Q: The target is a ubiquitin-like domain-containing protein from Otophysi: MELTIKLLNGDLKKLVVNGNATVGELKQLISQHFNEPPRKQKLSIDNGHRISLEDDSKTLSSYGLHSGSVVMLLITNPGPFQVFVRNVKGQTKTYDVDVNETVSAPG

The starting minibinder is: SPSEAEQRRRARALLAMYAPFLRRALRIIAADNLGIPARRVRIRFENPRLRDGILHFYAIVNRRYLFPIRMDPKRNRLPVDIHRLPASLANQ

Structure prediction before any mutation:
Amino acid sequence: MELTIKLLNGDLKKLVVNGNATVGELKQLISQHFNEPPRKQKLSIDNGHRISLEDDSKTLSSYGLHSGSVVMLLITNPGPFQVFVRNVKGQTKTYDVDVNETVSAPG
Amino acid sequence: SPSEAEQRRRARALLAMYAPFLRRALRIIAADNLGIPARRVRIRFENPRLRDGILHFYAIVNRRYLFPIRMDPKRNRLPVDIHRLPASLANQ
């Protein structure tokens, strides 16, 4: 299948993948073309609502992708976010949040 | 230089890509800071704008609280302020 990869800046790149390719295989192909490792890649599609391609082992077709589909690519820095929260009383709390895991409040 | 409409589209796209993560994180943060059971937290995102590569937006929580958020997709740091929603915005 032929997919259009769309970057945040609006740039488009067409990539061809096997019809039974997985999300992980697509991320490897993106890595070859964009020189960004799969762990930094965040992929999503819009088919009436936005769907994140979070399971690398699933086939692209199981997410509803076909030739002509547009896949949004975001290059991120993987790892926990530190969330700095100032409440209505001016008190500050810090949370460590993993994009793939449960939020925790370390302090 | 991209038009204002194009920058708004890019801001919406970026917010949409992070939305599942943001909803999980903000639900727990709101529950911890506001005393609302996590299952009862309702979050609406408003007014995403992209300025100098930083995503600015509001999370409105239970129609009562305003969380101005600045998210830099290149950094793993997220400052969040919790405010009471001004009356002028409370009925949107």

A: All structures and binding outcomes here are predictions, with no affinity measurements behind them.

Q: With I to P at position 82, would the binder hold the target more weakly or more strongly?

A: More weakly, the prediction says. Binder I82, on strand 5, rests against target V85 and N87 and forms a backbone hydrogen bond with R86. The variant cannot be placed reliably, but proline lacks an amide hydrogen and probably disrupts strand pairing. The starting design remains the reference.

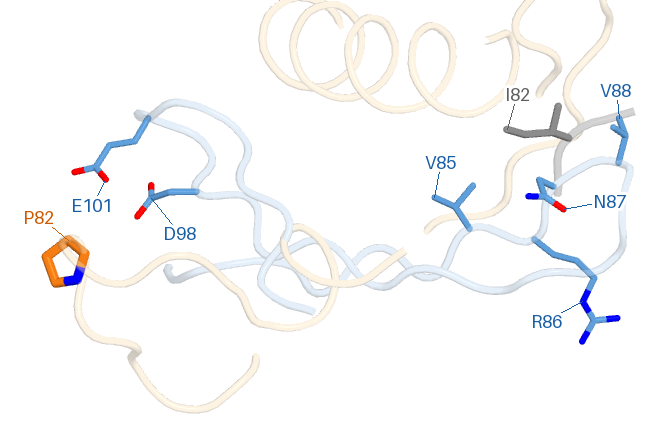
I to P at position 82, overlaid on the earlier pose, with the old side chain gray, the new one orange, and target residues including V85, R86 and N87 blue. Throughout, dashed lines are the polar contacts of just the one model drawn; the description keeps to bonds found in a majority of the models.

Q: Does L to M at position 78 strengthen the binder's hold?

A: Yes, predicted binding strengthens, and this becomes the reference. Both residues pair with the backbone of target Q82 and F84 and touch V83. Nearby, binder M71 gains target F81 and binder V80 gains target V85, so flexible methionine may let the strands settle together better.

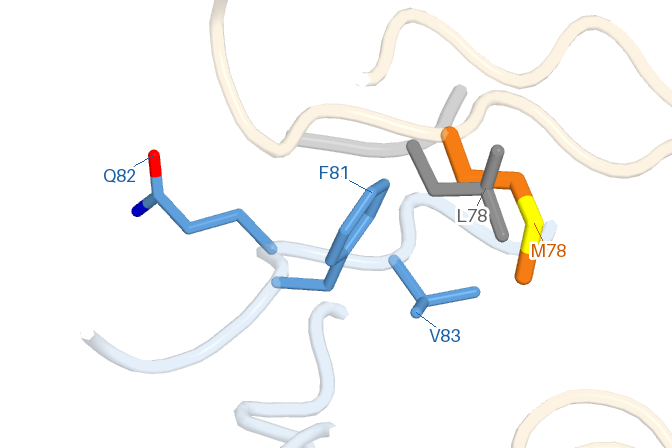
L to M at position 78, beside target F81, Q82 and V83.

Q: Does M to F at position 17 compromise recognition of the target?

A: No, modelled recognition is about the same, and the reference stays. On helix 1, phenylalanine keeps target K42 and L74 while trading M72 and L73 for R50, apparently an even exchange between large hydrophobic side chains.

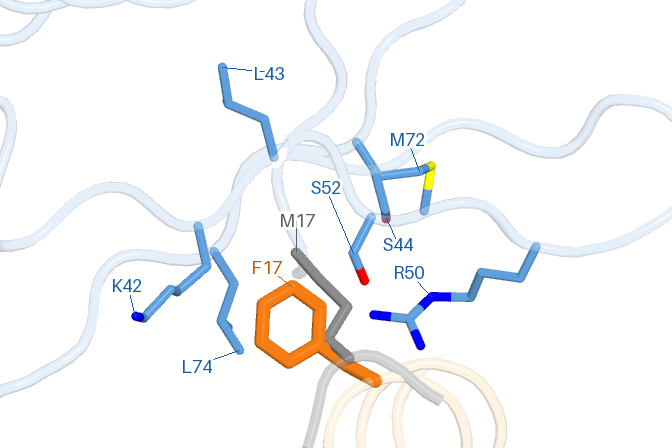
M to F at position 17, with target K42, R50, M72 and L74.

Q: Would the binder bind better or worse after I to L at position 82?

A: Neither; binding is expected to be similar, so I82 stays. Leucine preserves the contacts with target V85 and N87 and the backbone bond to R86, suggesting that the exact branching matters little.

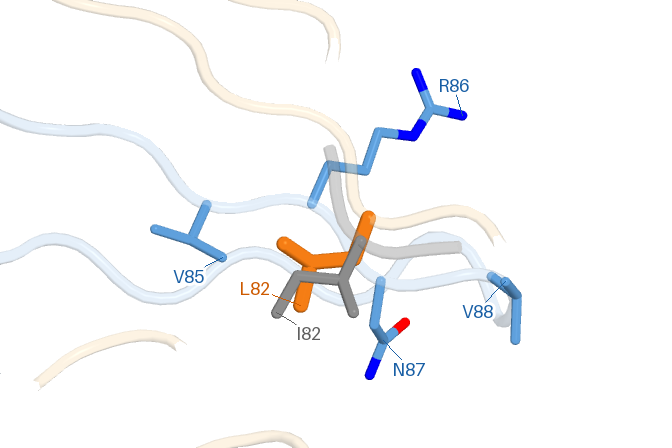
I to L at position 82, near target V85, R86 and N87.

Q: L to Q at position 14 with R to P at position 24: good idea or bad for binding?

A: Bad; predicted binding drops sharply. Binder L14 touches target L8 and L74, whereas polar glutamine keeps only L8. Proline loses binder R24's hydrogen bond to the target V99 backbone and may distort helix 1. Either substitution could be responsible.

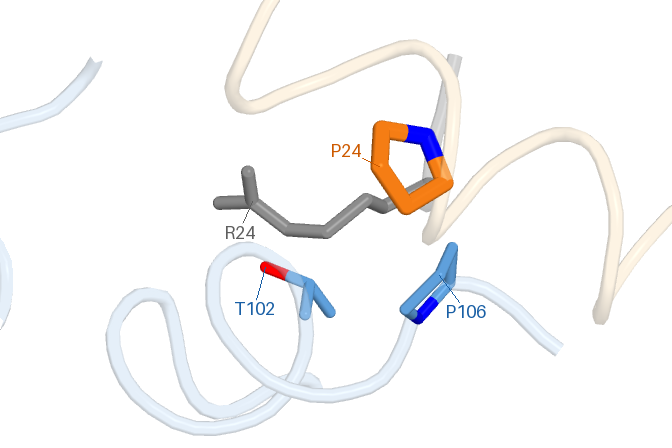
R to P at position 24, with target T102 and P106 and the old binder overlaid on the new pose.

Q: Would F to Y at position 21 make binding weaker or stronger than the reference?

A: Weaker, by prediction. Binder F21 lies against target F81, V97, D98 and V99. With tyrosine the binder shifts, and the ring meets target P37, P38 and V99. The added hydroxyl may suit the original, largely hydrophobic site poorly.

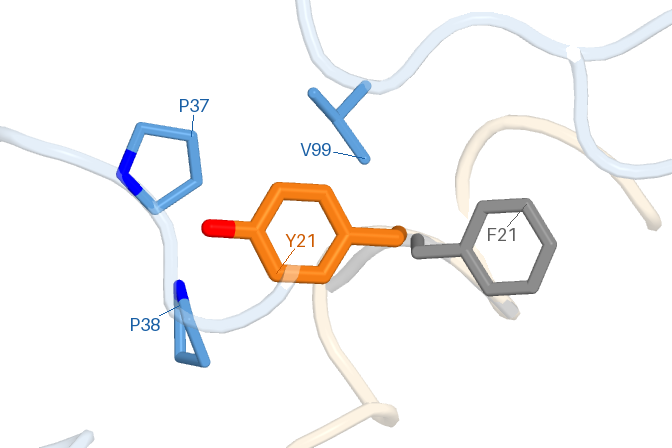
F to Y at position 21, with target P37, P38 and V99 and the old binder overlaid on the new pose.

Q: Does A to F at position 13, with P to D at position 79, strengthen the hold?

A: Yes, computed binding strengthens greatly, and both enter the reference. Binder A13 only grazes the target, whereas F13 sits against target L7, L8, M72 and L74, plausibly filling a hydrophobic patch. Position 79 just brushes target F84 either way. This step alone cannot divide the credit.

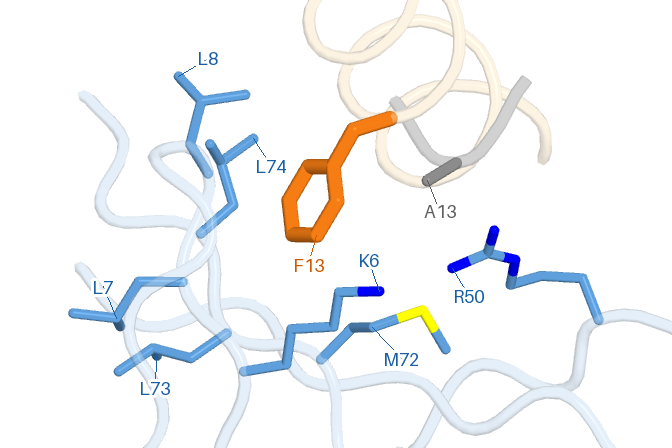
A to F at position 13, with target L7, L8, M72 and L74.

Q: Does F to M at position 13 compromise recognition?

A: Yes, predicted recognition suffers badly. Methionine keeps target L8 and M72 but loses L7 and L74, and binder M17 parts from target K42, L43 and S44. Hydrophobicity alone seems insufficient without the broad ring.

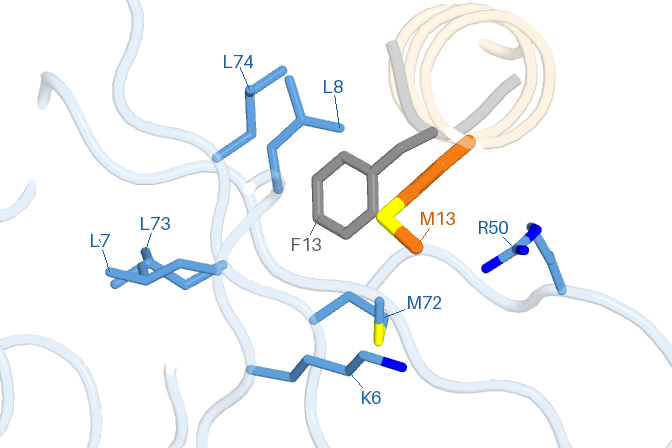
F to M at position 13, among target L7, L8, M72 and L74.

Q: Would binding be better or worse after K to A at position 74?

A: Neither; it is modelled as similar, and K74 stays. This binder loop residue bonds to target N77 through its backbone, which alanine also does.

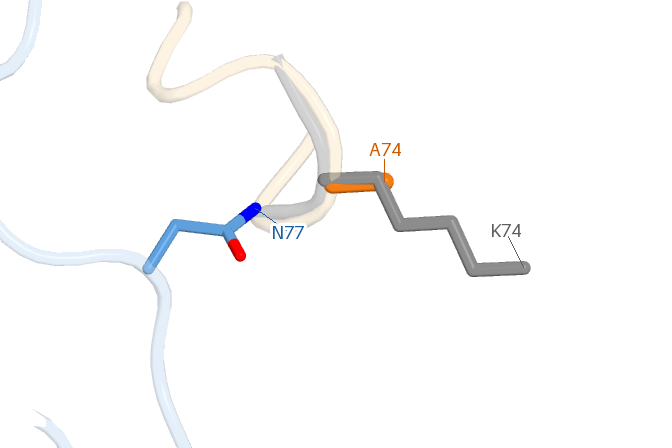
K to A at position 74, beside target N77.

Q: D to A at position 72 with M to L at position 78: good idea or bad?

A: Bad; expected affinity falls steeply. Alanine loses binder D72's faint contact with target F81. Leucine keeps the strand pairing but undoes an earlier gain, and binder F13 loses target L7, L8 and L74. The local contacts do not explain so large a drop, and each substitution's share is unclear.

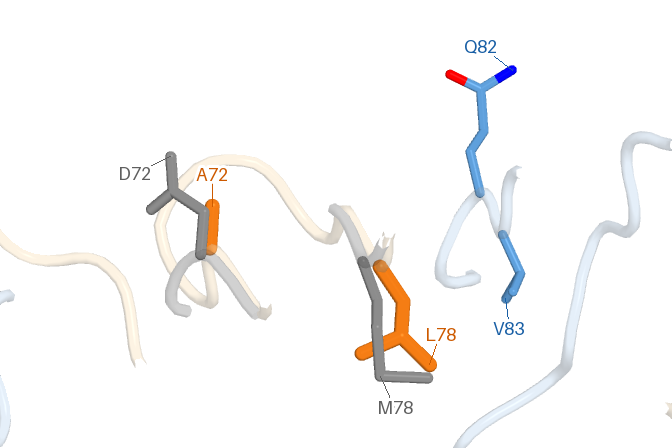
M to L at position 78 and D to A at position 72, with target Q82 and V83 and the old binder overlaid on the new pose.

Q: Would F to A at position 13 bind more weakly or more strongly than the reference?

A: Far more weakly, as predicted here. The ring's contacts with target L7, L8, M72 and L74 vanish and the binder moves, leaving alanine skimming target T22 and E25. Binder D79 is still present, so this isolates the importance of F13.

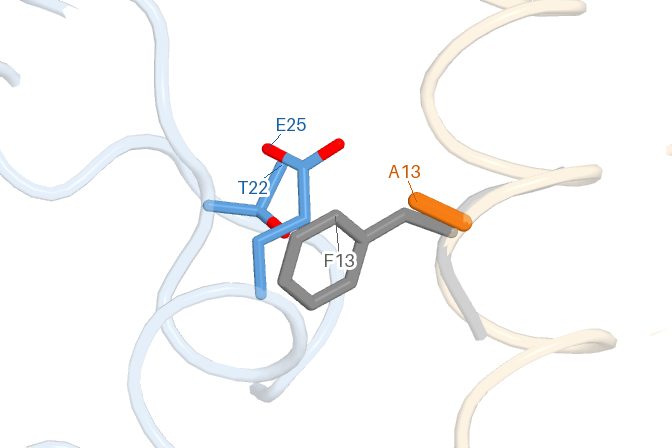
F to A at position 13, with target T22 and E25 and the old binder overlaid on the new pose.

Q: Does N to I at position 76 strengthen the hold?

A: No, computed binding gets much weaker. Isoleucine still touches target F81 and pairs with Q82, but cannot make asparagine's hydrogen bonds to the backbone of target N77 and G79. These may help position the whole binder, since its F13 also leaves target L7 and L8.

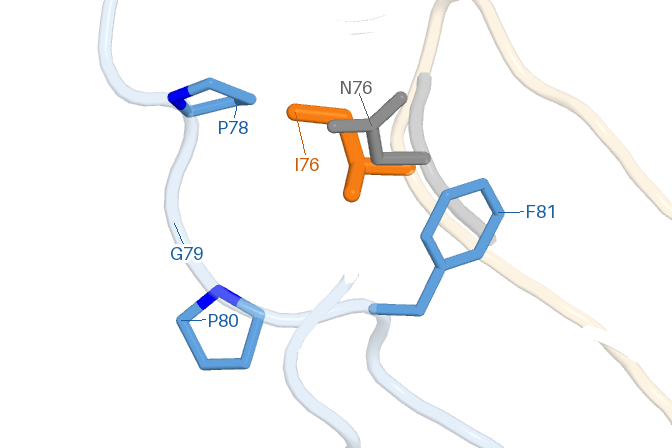
N to I at position 76, with target P78, G79, P80 and F81 and the old binder overlaid on the new pose.

Q: Does R to K at position 24 compromise recognition?

A: No, predicted recognition is essentially unaffected, and R24 stays. In this reference it only skims target D98 through E101. Lysine keeps the charge and is similarly peripheral, near target V99, E101 and V103.

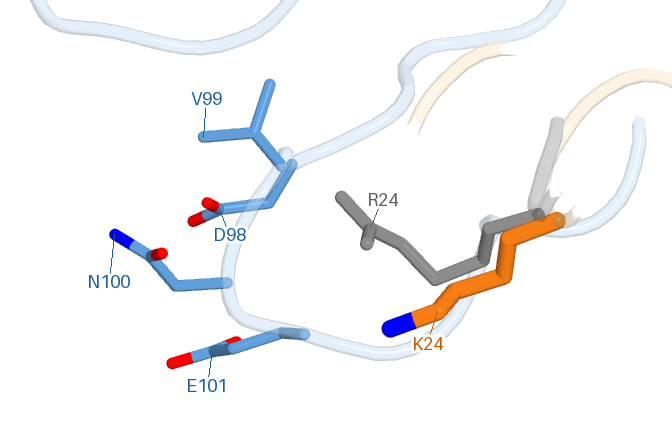
R to K at position 24, near target D98, V99, N100 and E101.

Q: Would binding be better or worse after E to D at position 6 and F to A at position 13?

A: Much worse, according to the prediction. The shorter aspartate loses a marginal touch on target L8 and N9, while alanine gives up the hydrophobic patch and the binder shifts again. Removing F13 alone already causes a large drop, so this says little about position 6.

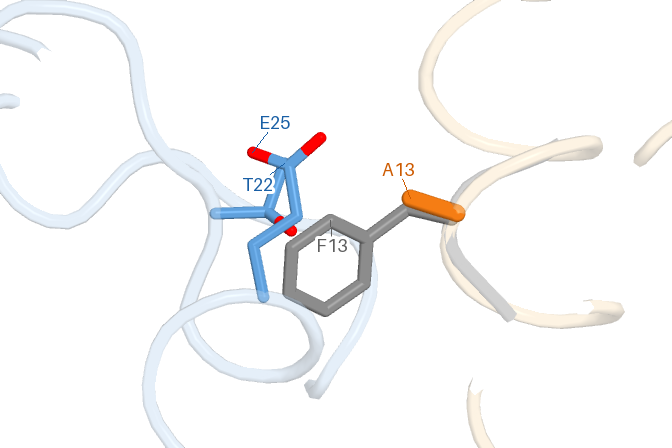
F to A at position 13, near target T22 and E25, with the old binder overlaid on the new pose.

Q: L to N at position 14 with D to A at position 81: good idea or bad?

A: Bad; modelled binding drops a long way. Asparagine hydrogen-bonds to the target L8 backbone but loses L74, and alanine removes binder D81's salt bridge with target R86. Both losses are plausible causes, and this step does not separate them.

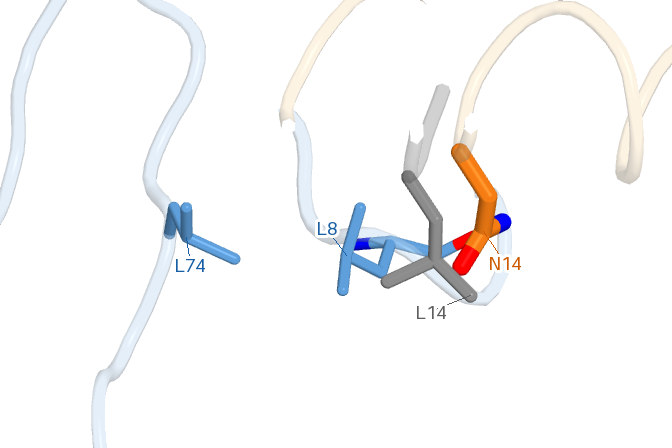
L to N at position 14, with target L8 and L74.

Q: Would M to A at position 17 with R to Y at position 77 make binding weaker or stronger?

A: Far weaker, the prediction indicates. Binder M17 spans target K42 through S44 and M72 through L74, while alanine reaches only L74. Position 77 contacts target F84 with either side chain. The contacts point toward the lost methionine, though neither substitution is tried alone.

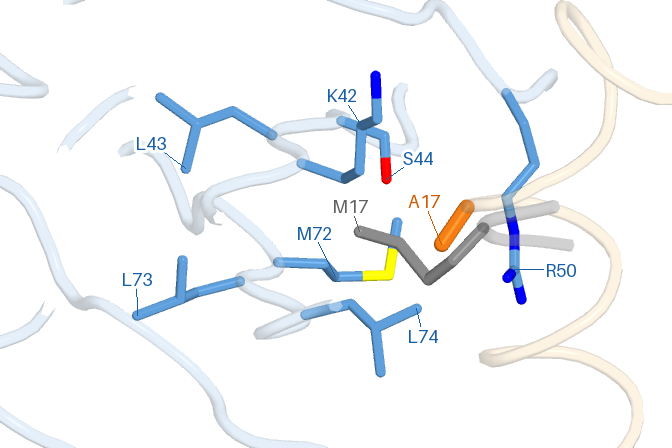
M to A at position 17, with target K42, S44, M72 and L74.

Q: Does A to Y at position 16 strengthen the hold?

A: Yes, predicted binding strengthens, making this the reference. Binder A16 hardly reaches target R50, whereas Y16 lies against target R50 and M72 and bonds to R50 through its own backbone. Binder P20 also gains R50. The ring probably extends the packed surface beside binder F13.

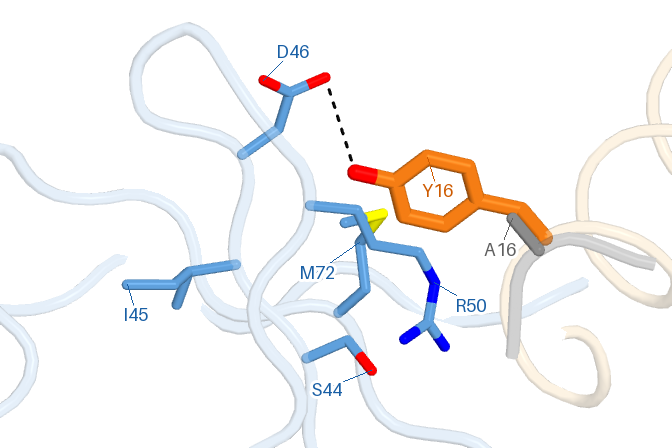
A to Y at position 16, with target S44, D46, R50 and M72.

Q: Which design comes out best overall?

A: The one carrying A to F at position 13, A to Y at position 16, L to M at position 78 and P to D at position 79. It is predicted to bind far better than the start, with a confidently modelled interface.

Its sequence is: SPSEAEQRRRARFLLYMYAPFLRRALRIIAADNLGIPARRVRIRFENPRLRDGILHFYAIVNRRYLFPIRMDPKRNRMDVDIHRLPASLANQ

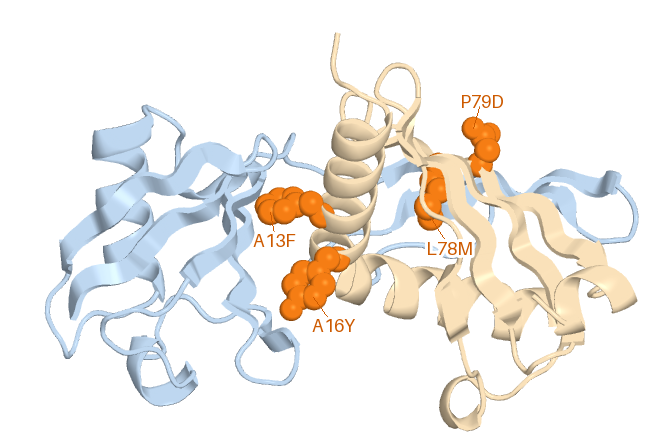
The final complex, with the target pale blue, the binder pale orange and the substituted side chains as orange spheres.

Q: What does this target want from a binder?

A: The predictions favor a hydrophobic helix face over target L7, L8, M72 and L74. On the binder, that means phenylalanine at 13, probably leucine at 14, tyrosine at 16 toward target R50, and methionine or phenylalanine at 17. Farther along, binder F21 suits target F81, V97 and V99. Binder D32 meets target K93 and Y95, though no step tests it.

They also favor a strand paired with target Q82, F84 and R86, carrying hydrogen-bonding asparagine at 76, methionine at 78 and isoleucine or leucine at 82. Lysine at binder position 24 and alanine at 74 are tolerated. They disfavor alanine or methionine at 13, tyrosine at 21, isoleucine at 76 and proline at 82. Polar residues at 14, alanine at 17 or 81 and proline at 24 also look risky, but appear only in paired substitutions.